A binder for this site on endonuclease YncB, a thermonuclease-family protein from Pseudomonadota, faced a problem of mixed chemistry. Arginines lay close beside acidic residues, with a few aromatic and aliphatic side chains among them, so a charged group approaching the surface could meet attraction and repulsion at once.

The target sequence was: MAVAQYDWSGNAGRMGDEAATPAPIANSRNISGRATVIDGDTLAVAGHRARIRLFGIDAPESSQPCLDGKGRRYDCGGRATASLAQLIGRDGNVVCRTKDVDAYQRLVAECGTAAGVSLNREMVRAGWAIDYVRYSGGRYSVEQRDARIARRGLWAGTFDAPAEWRQRSLK

The starting design, a helical minibinder of 66 residues, was: MTYEELMKALEEAIKEVDIEKFKAFKKKYEDAVEAGELSPEQELKLNKVISKGEEFIDEAEALAAQ

Structure prediction before any mutation:
Amino acid sequence: MAVAQYDWSGNAGRMGDEAATPAPIANSRNISGRATVIDGDTLAVAGHRARIRLFGIDAPESSQPCLDGKGRRYDCGGRATASLAQLIGRDGNVVCRTKDVDAYQRLVAECGTAAGVSLNREMVRAGWAIDYVRYSGGRYSVEQRDARIARRGLWAGTFDAPAEWRQRSLK
Amino acid sequence: MTYEELMKALEEAIKEVDIEKFKAFKKKYEDAVEAGELSPEQELKLNKVISKGEEFIDEAEALAAQ
């Protein structure tokens, strides 16, 4: 109940609009439980068959090369996966508000912890995912700018946007 | 299907950008999970490949729509 009134994806500081956010959109639903992290933007929730794709963010692929601040290759996909697991914490429980079901039966969702930590937003703020503007409309642009200026995560070095890397890998 | 056969089929579908093959073997994975035929480790490994495949196929479809 209480988590449904808190919009992890929105501006939590907007007392009038987001604090009064109505119940989830009529065709959406909340899914909660212990999460298993699949990669930096995908997780599974115990008791639910469908995988959860974190709305509006894009994390590096497991095979994607990244360079650190010294120009050395490192496993940025693994770092992103670990960052998501750390955000979820030892309790492992998440609450996801679904926004859509895609062609692959994935639930596209905004997820957070019981403490109100938005996984989507914090992955971008930590610099281990980027704002996937094609889908988010720029919802996480502030968090991305902050991560970039602070050189957090991916921004400490050189990386391709994951979508661009996937496009080049398809040729 | 064995775990090894599912993994190989999914990886091939992704490499070939064969959407229908990918969906078909993703369905076989889902059936195997429901039937209790996979270990937790096998489920996790297949989920990672499926997640990769969905991202790549989404990108291929986005490029085709340009």

The binder's third helix made most of the contacts, with its second helix alongside. Each trial introduced one or more mutations into the incumbent, the best design up to that point, and was compared with it. All structures and effects described here were predicted, and none rested on a binding measurement.

## Trial 1: E55D

Binder E55, on the third helix, formed salt bridges with target R53, R106 and R166, but also lay near the target's acidic D41, D58 and E61. Shortening it to aspartate was predicted to be highly advantageous, and the variant became the incumbent. D55 still bridged to R53 and R106 and rested against R166, though without that salt bridge, while binder D58 gained a backbone hydrogen bond with target Y104. The acidic neighbours remained close, so the shorter side chain probably just fitted this crowded site better.

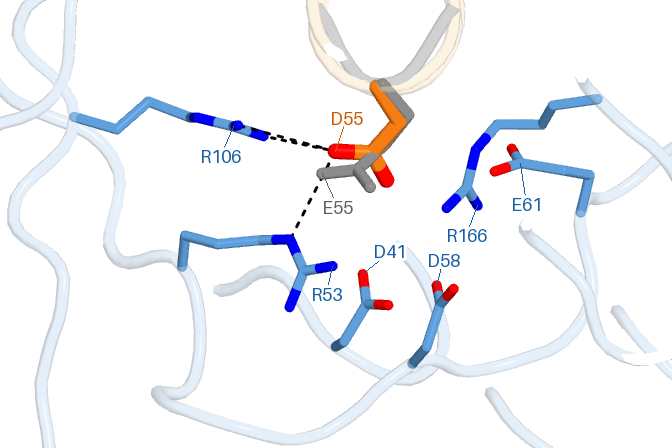
E55D among target D41, R53, D58, E61, R106 and R166, with the old side chain gray, the new one orange and target residues blue. The close-ups each come from a single predicted structure, whose polar contacts are dashed; the discussion ignores those that don't recur across predictions.

## Trial 2: A60F

Phenylalanine replaced binder A60, a third-helix residue that only grazed target L170. The variant was inferior by the score. F60 did pack against L170, and binder D58 against target Y104, so the contacts offered no clear explanation for the decline.

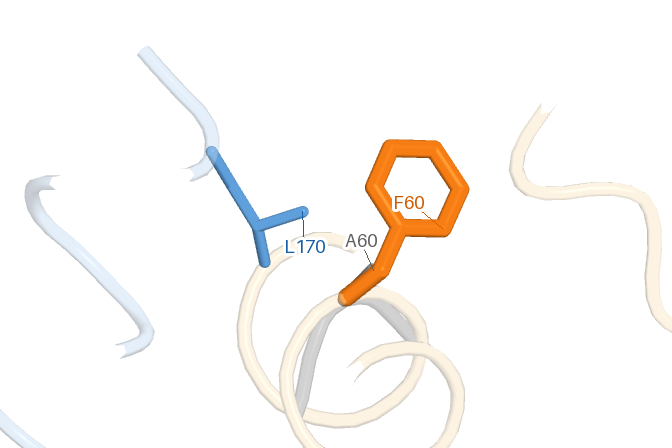
A60F beside target L170.

## Trial 3: K52E

Binder K52, also on the third helix, made marginal contact with target E61 and S63. Reversing its charge was predicted to be tolerated, with essentially no change, and the incumbent stayed. E52 hydrogen-bonded to target S62 and S63 and lay against E61, while binder L44 reached target I38. Repulsion from E61 may have offset the new interactions.

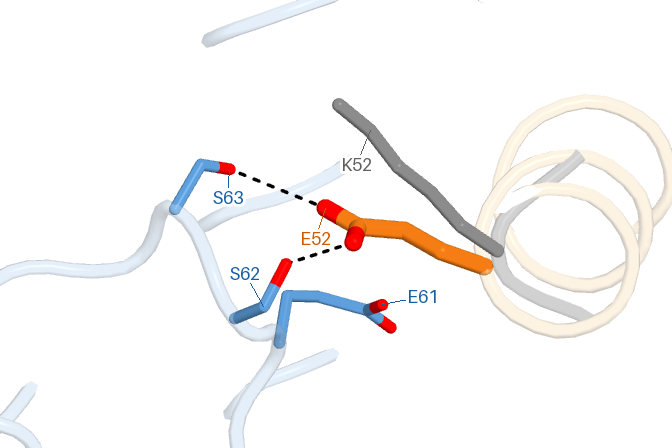
K52E with target E61, S62 and S63.

## Trial 4: K26W

On the second helix, binder K26 hydrogen-bonded to the backbone of target Y104, despite the nearby positive charge of target R51. Mutation to tryptophan was predicted to be damaging. The ring leaned on R51, but the bond to Y104 disappeared, as did one from binder K48 to the backbone of target I38. Those polar contacts were apparently worth more than relief from the repulsion.

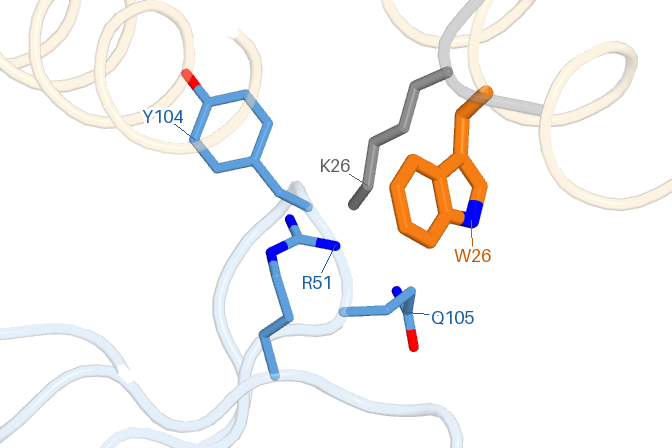
K26W near target R51, Y104 and Q105.

## Trial 5: D55S

Serine took the place of binder D55, the partner of target R53 and R106. By the score, the result was far inferior. No reliable binding arrangement emerged, so new contacts could not be assigned. A neutral hydroxyl cannot form salt bridges, which suggested that attraction to the arginines mattered more than avoiding the neighbouring acids.

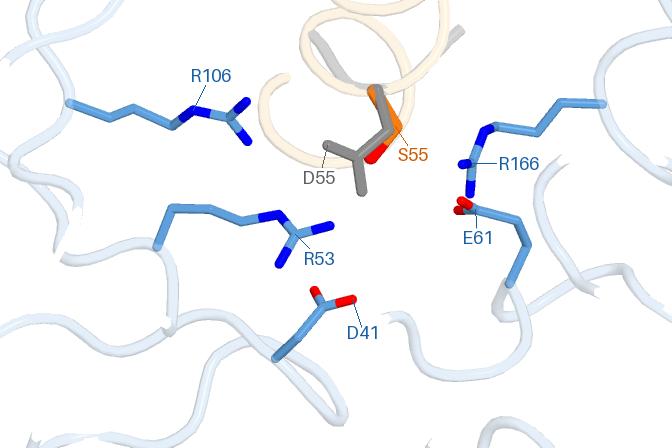
D55S laid onto the earlier design's pose, with target D41, R53, E61, R106 and R166.

## Trial 6: V17P and D55E

Binder V17, a loop residue at the fringe of target L170, became proline, while D55, paired with target R53 and R106, reverted to glutamate. The combination was predicted to be severely damaging, and the binder could not be placed with confidence. Glutamate had already fared worse at position 55, but had still allowed a defined complex. Proline may therefore have added harm by restricting the loop, although it was not tested alone.

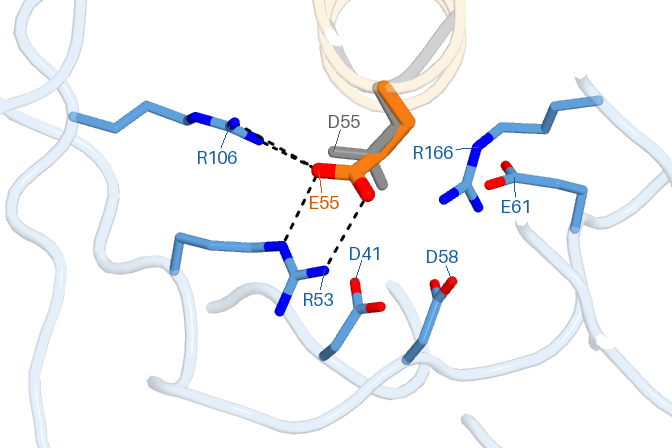
D55E with target D41, R53, D58, E61, R106 and R166.

## Trial 7: E54N

From the third helix, binder E54 formed salt bridges with target R51 and R106 and packed against Y104 and R106. The asparagine variant was greatly inferior by the score, and its position on the target was uncertain. Being shorter and uncharged, asparagine presumably could not link the arginines as glutamate had.

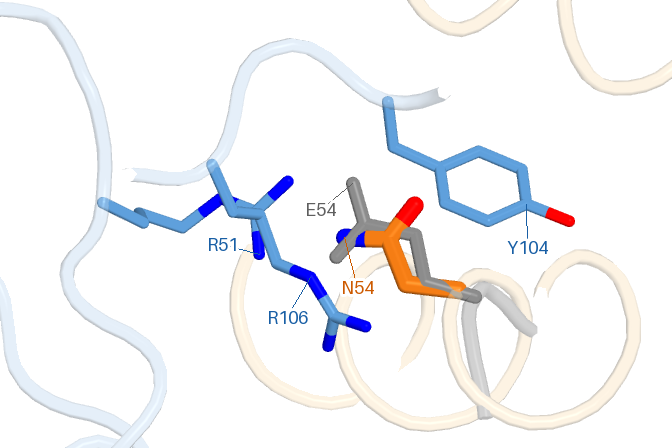
E54N superimposed on the earlier design's pose, beside target R51, Y104 and R106.

## Trial 8: S51D

Binder S51, a helical turn from D55, hydrogen-bonded to target D39 and T42 and sat snugly against T42. Aspartate here was predicted to be very damaging, and no dependable model of the complex resulted. Serine can donate a hydrogen bond to a carboxylate, whereas aspartate would probably have confronted D39 with a bulkier group of the same charge.

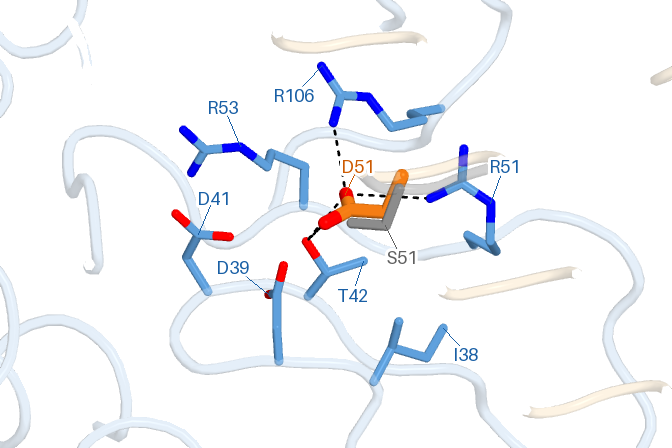
S51D amid target I38, D39, D41, T42, R51, R53 and R106.

## Trial 9: I57W

Tryptophan was substituted for binder I57, which lay against target Y104 from the third helix. This design was much inferior by the score. W57 hardly reached Y104, and packing was lost between binder F22, S51 and F56 and target Y104, T42 and E61, respectively. Gains elsewhere, including a salt bridge from binder D55 to target R166, did not compensate. The large ring seemed to have disturbed the seating of its neighbours.

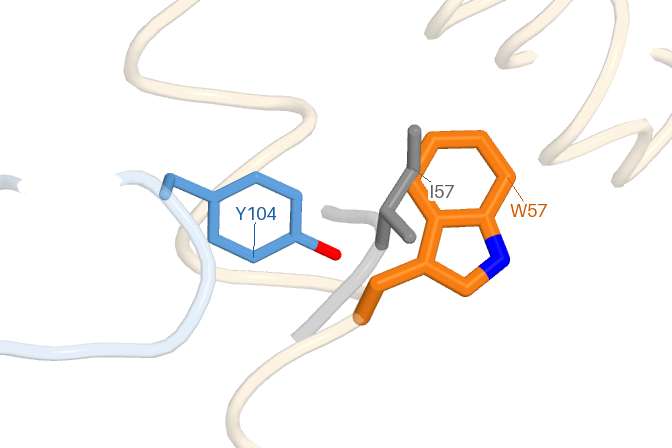
I57W next to target Y104.

## Trial 10: K52E and F56L

Binder K52, lightly touching target E61 and S63, again became glutamate. Leucine also replaced binder F56, a third-helix residue that spread across target E61, R166, S169 and L170. Together the mutations were predicted to be advantageous, and both were carried forward.

E52 again met E61 and hydrogen-bonded to target S62 and S63, while L56 confined its packing to R166 and L170. Binder L44 gained contact with target I38, and binder I57 lost contact with target Y104. Because K52E alone had been neutral, the benefit probably came from the more compact leucine, either by itself or in concert with E52.

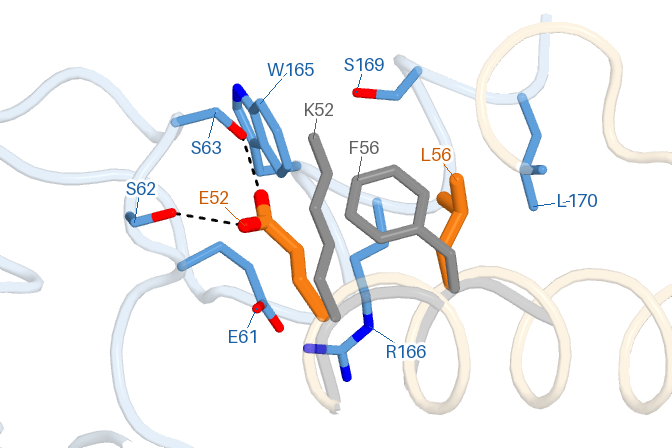
F56L and K52E with target E61, S62, S63, W165, R166, S169 and L170.

## Trial 11: E59K

Late in the third helix, binder E59 formed salt bridges with target R134 and R166, hydrogen-bonded to Y132 and Q167, and packed along A163, R166, Q167 and L170. Exchanging it for lysine was predicted to be strongly damaging. The binding geometry was left unresolved, plausibly because a positive charge now faced the arginines that the carboxylate had attracted.

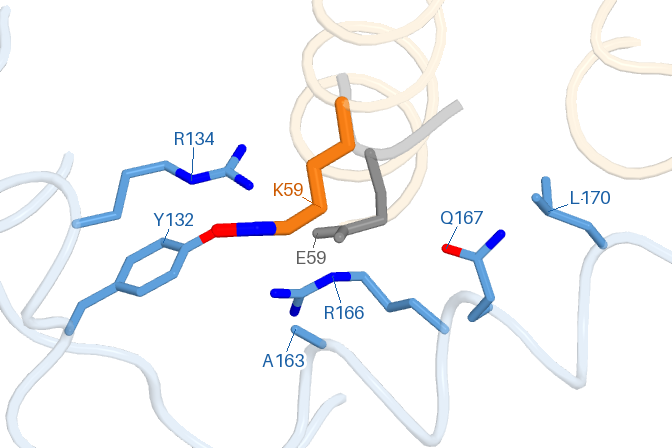
E59K among target Y132, R134, A163, R166, Q167 and L170.

## Trial 12: N47D and L56P

Within the third helix, binder N47, which touched target I38, became aspartate, and binder L56, which touched target R166 and L170, became proline. The double mutant was far inferior by the score and yielded no trustworthy placement. Proline lacks the amide hydrogen needed for helical hydrogen bonding, making it the likelier cause, but the trial could not separate the mutations.

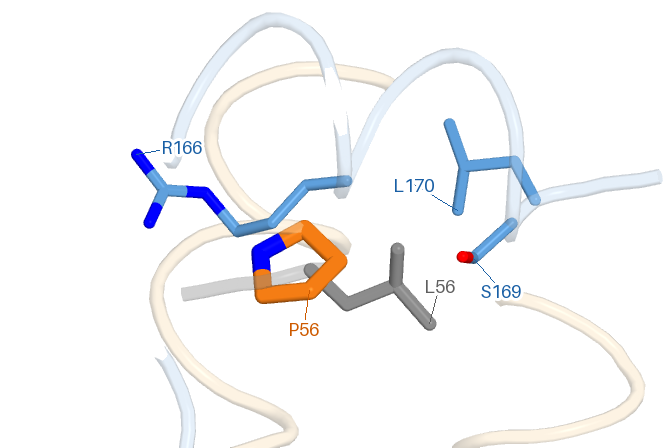
L56P beside target R166, S169 and L170.

## Trial 13: L56R

Arginine replaced binder L56 at its contact with target R166 and L170. The mutation was predicted to be damaging. R56 formed a salt bridge with target E61 and stayed against R166, but both it and binder V17 lost touch with L170, and hydrogen bonding by binder K48 and E52 was disturbed. The new ion pair probably did not repay the loss of a well-fitted nonpolar contact.

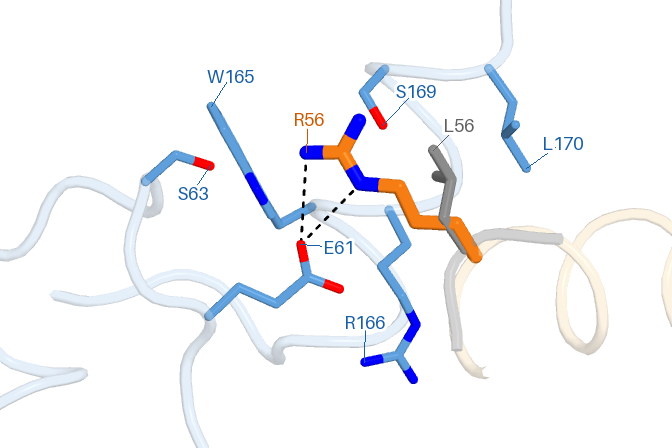
L56R with target E61, S63, W165, R166, S169 and L170.

## Trial 14: E59D and A62L

Binder E59, whose polar partners were target Y132, R134, R166 and Q167, was shortened to aspartate, while binder A62, just within reach of R134, grew to leucine. By the score, this pair was greatly inferior. D59 retained the bonds to Y132 and R166 but lost those to R134 and Q167, along with its packing on the target helix. L62 settled against R134. Reduced reach at position 59 was a reasonable explanation, though a cost from the leucine could not be excluded.

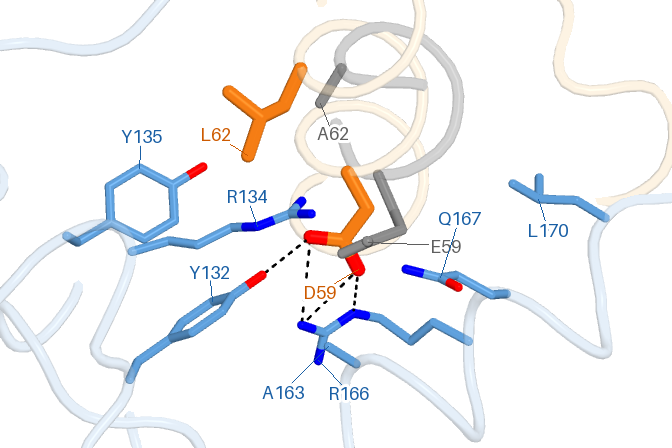
E59D and A62L near target Y132, R134, Y135, A163, R166, Q167 and L170.

## Trial 15: F22M

Binder F22 met target Y104 from the second helix. With methionine in its place, the design was superior by the score and became the incumbent. M22 preserved the contact, binder I19 joined it against Y104, and binder K23 reached target A103. The flexible side chain may have let the helix settle more closely around this target loop than the rigid ring had.

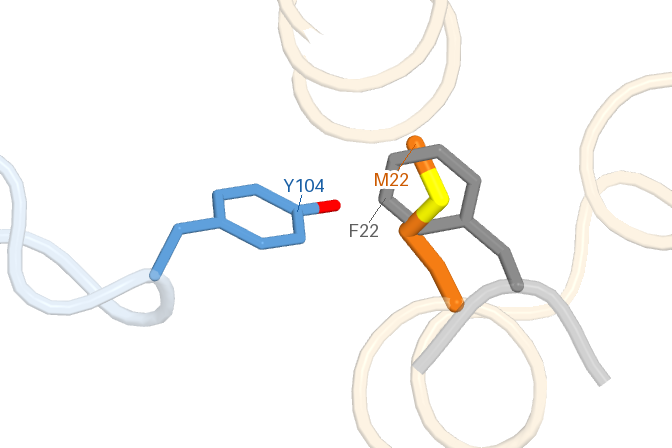
F22M beside target Y104.

## Trial 16: E54W

Tryptophan replaced binder E54, which still bridged target R51 and R106 and rested on Y104. This was predicted to be highly damaging, and no convincing bound structure was obtained. Any aromatic packing with Y104 would presumably have been outweighed by the missing charge, perhaps with crowding as well.

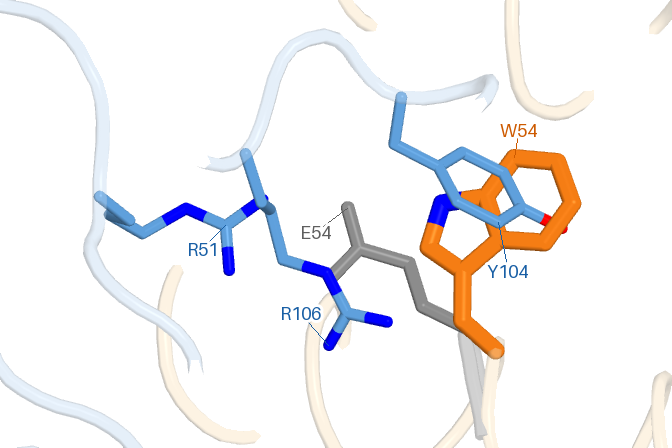
E54W overlaid on the earlier design's pose, with target R51, Y104 and R106.

## Trial 17: E59Y

In the incumbent, binder E59 hydrogen-bonded to target Y132 and Q167, formed a salt bridge with R166 and lay along A163, R166, Q167 and L170. The tyrosine variant was inferior by the score. Y59 kept the packing and the bond to Q167 but lost the other polar interactions. Binder D55 gained a salt bridge with R166, and binder L63 parted from Q167. Tyrosine appeared to supply glutamate's reach without its charge, making it only a partial substitute.

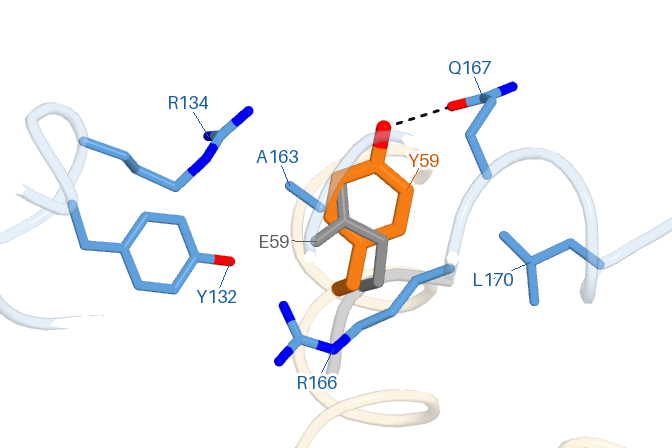
E59Y among target Y132, R134, A163, R166, Q167 and L170.

## Trial 18: E54S

Binder E54, in contact with target R51, Y104 and R106, was trimmed to serine. The effect was predicted to be severely damaging. S54 still touched Y104, but the salt bridges were gone. Nearby hydrogen bonds shifted, with binder N47 gaining one to R51 and binder K48 losing its bond to the backbone of target I38. Since small, medium and large neutral residues had all fared badly here, the carboxylate was most likely the essential feature.

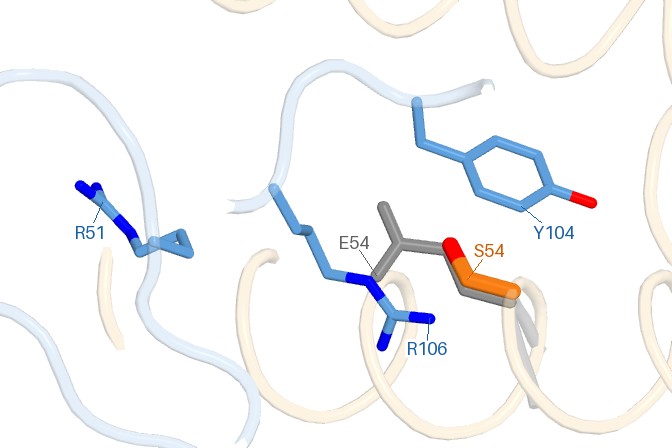
E54S with target R51, Y104 and R106.

## The resulting design

The best design was the incumbent from trial 15, carrying F22M, K52E, E55D and F56L. It was far superior to the start by the score, and its interface was modelled with confidence.

Its sequence was: MTYEELMKALEEAIKEVDIEKMKAFKKKYEDAVEAGELSPEQELKLNKVISEGEDLIDEAEALAAQ

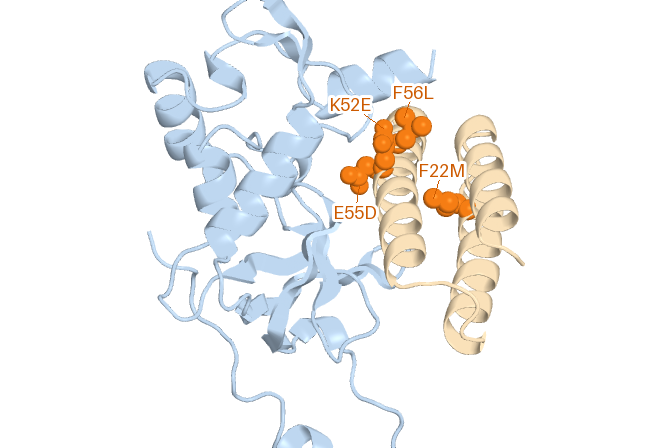
The whole final complex, with the target pale blue, the binder pale orange and the side chains changed by F22M, K52E, E55D and F56L as orange spheres.

## What the target asked of a binder

The predictions favored a helix presenting carboxylates of the appropriate length to the target's arginines: binder E54 to R51 and R106, the shorter D55 to R53 and R106, and E59 to R166 and its polar neighbours. Beside target D39 and T42, they preferred the small hydroxyl of binder S51 to another acid. Around this polar core, they favored moderately sized nonpolar side chains, namely binder M22 against target Y104 and binder L56, in the company of E52, against target R166 and L170. Binder K26 was better left to bond with the target backbone.

The changes to avoid were removing or reversing the charges at binder positions 54, 55 and 59, introducing aspartate at 51 or arginine at 56, and placing large aromatic rings at 26, 57 or 60. Designs with proline at 17 or 56 also fared poorly, although each carried a second mutation. Overall, predicted binding appeared to depend more on well-placed charge and close fit than on added bulk.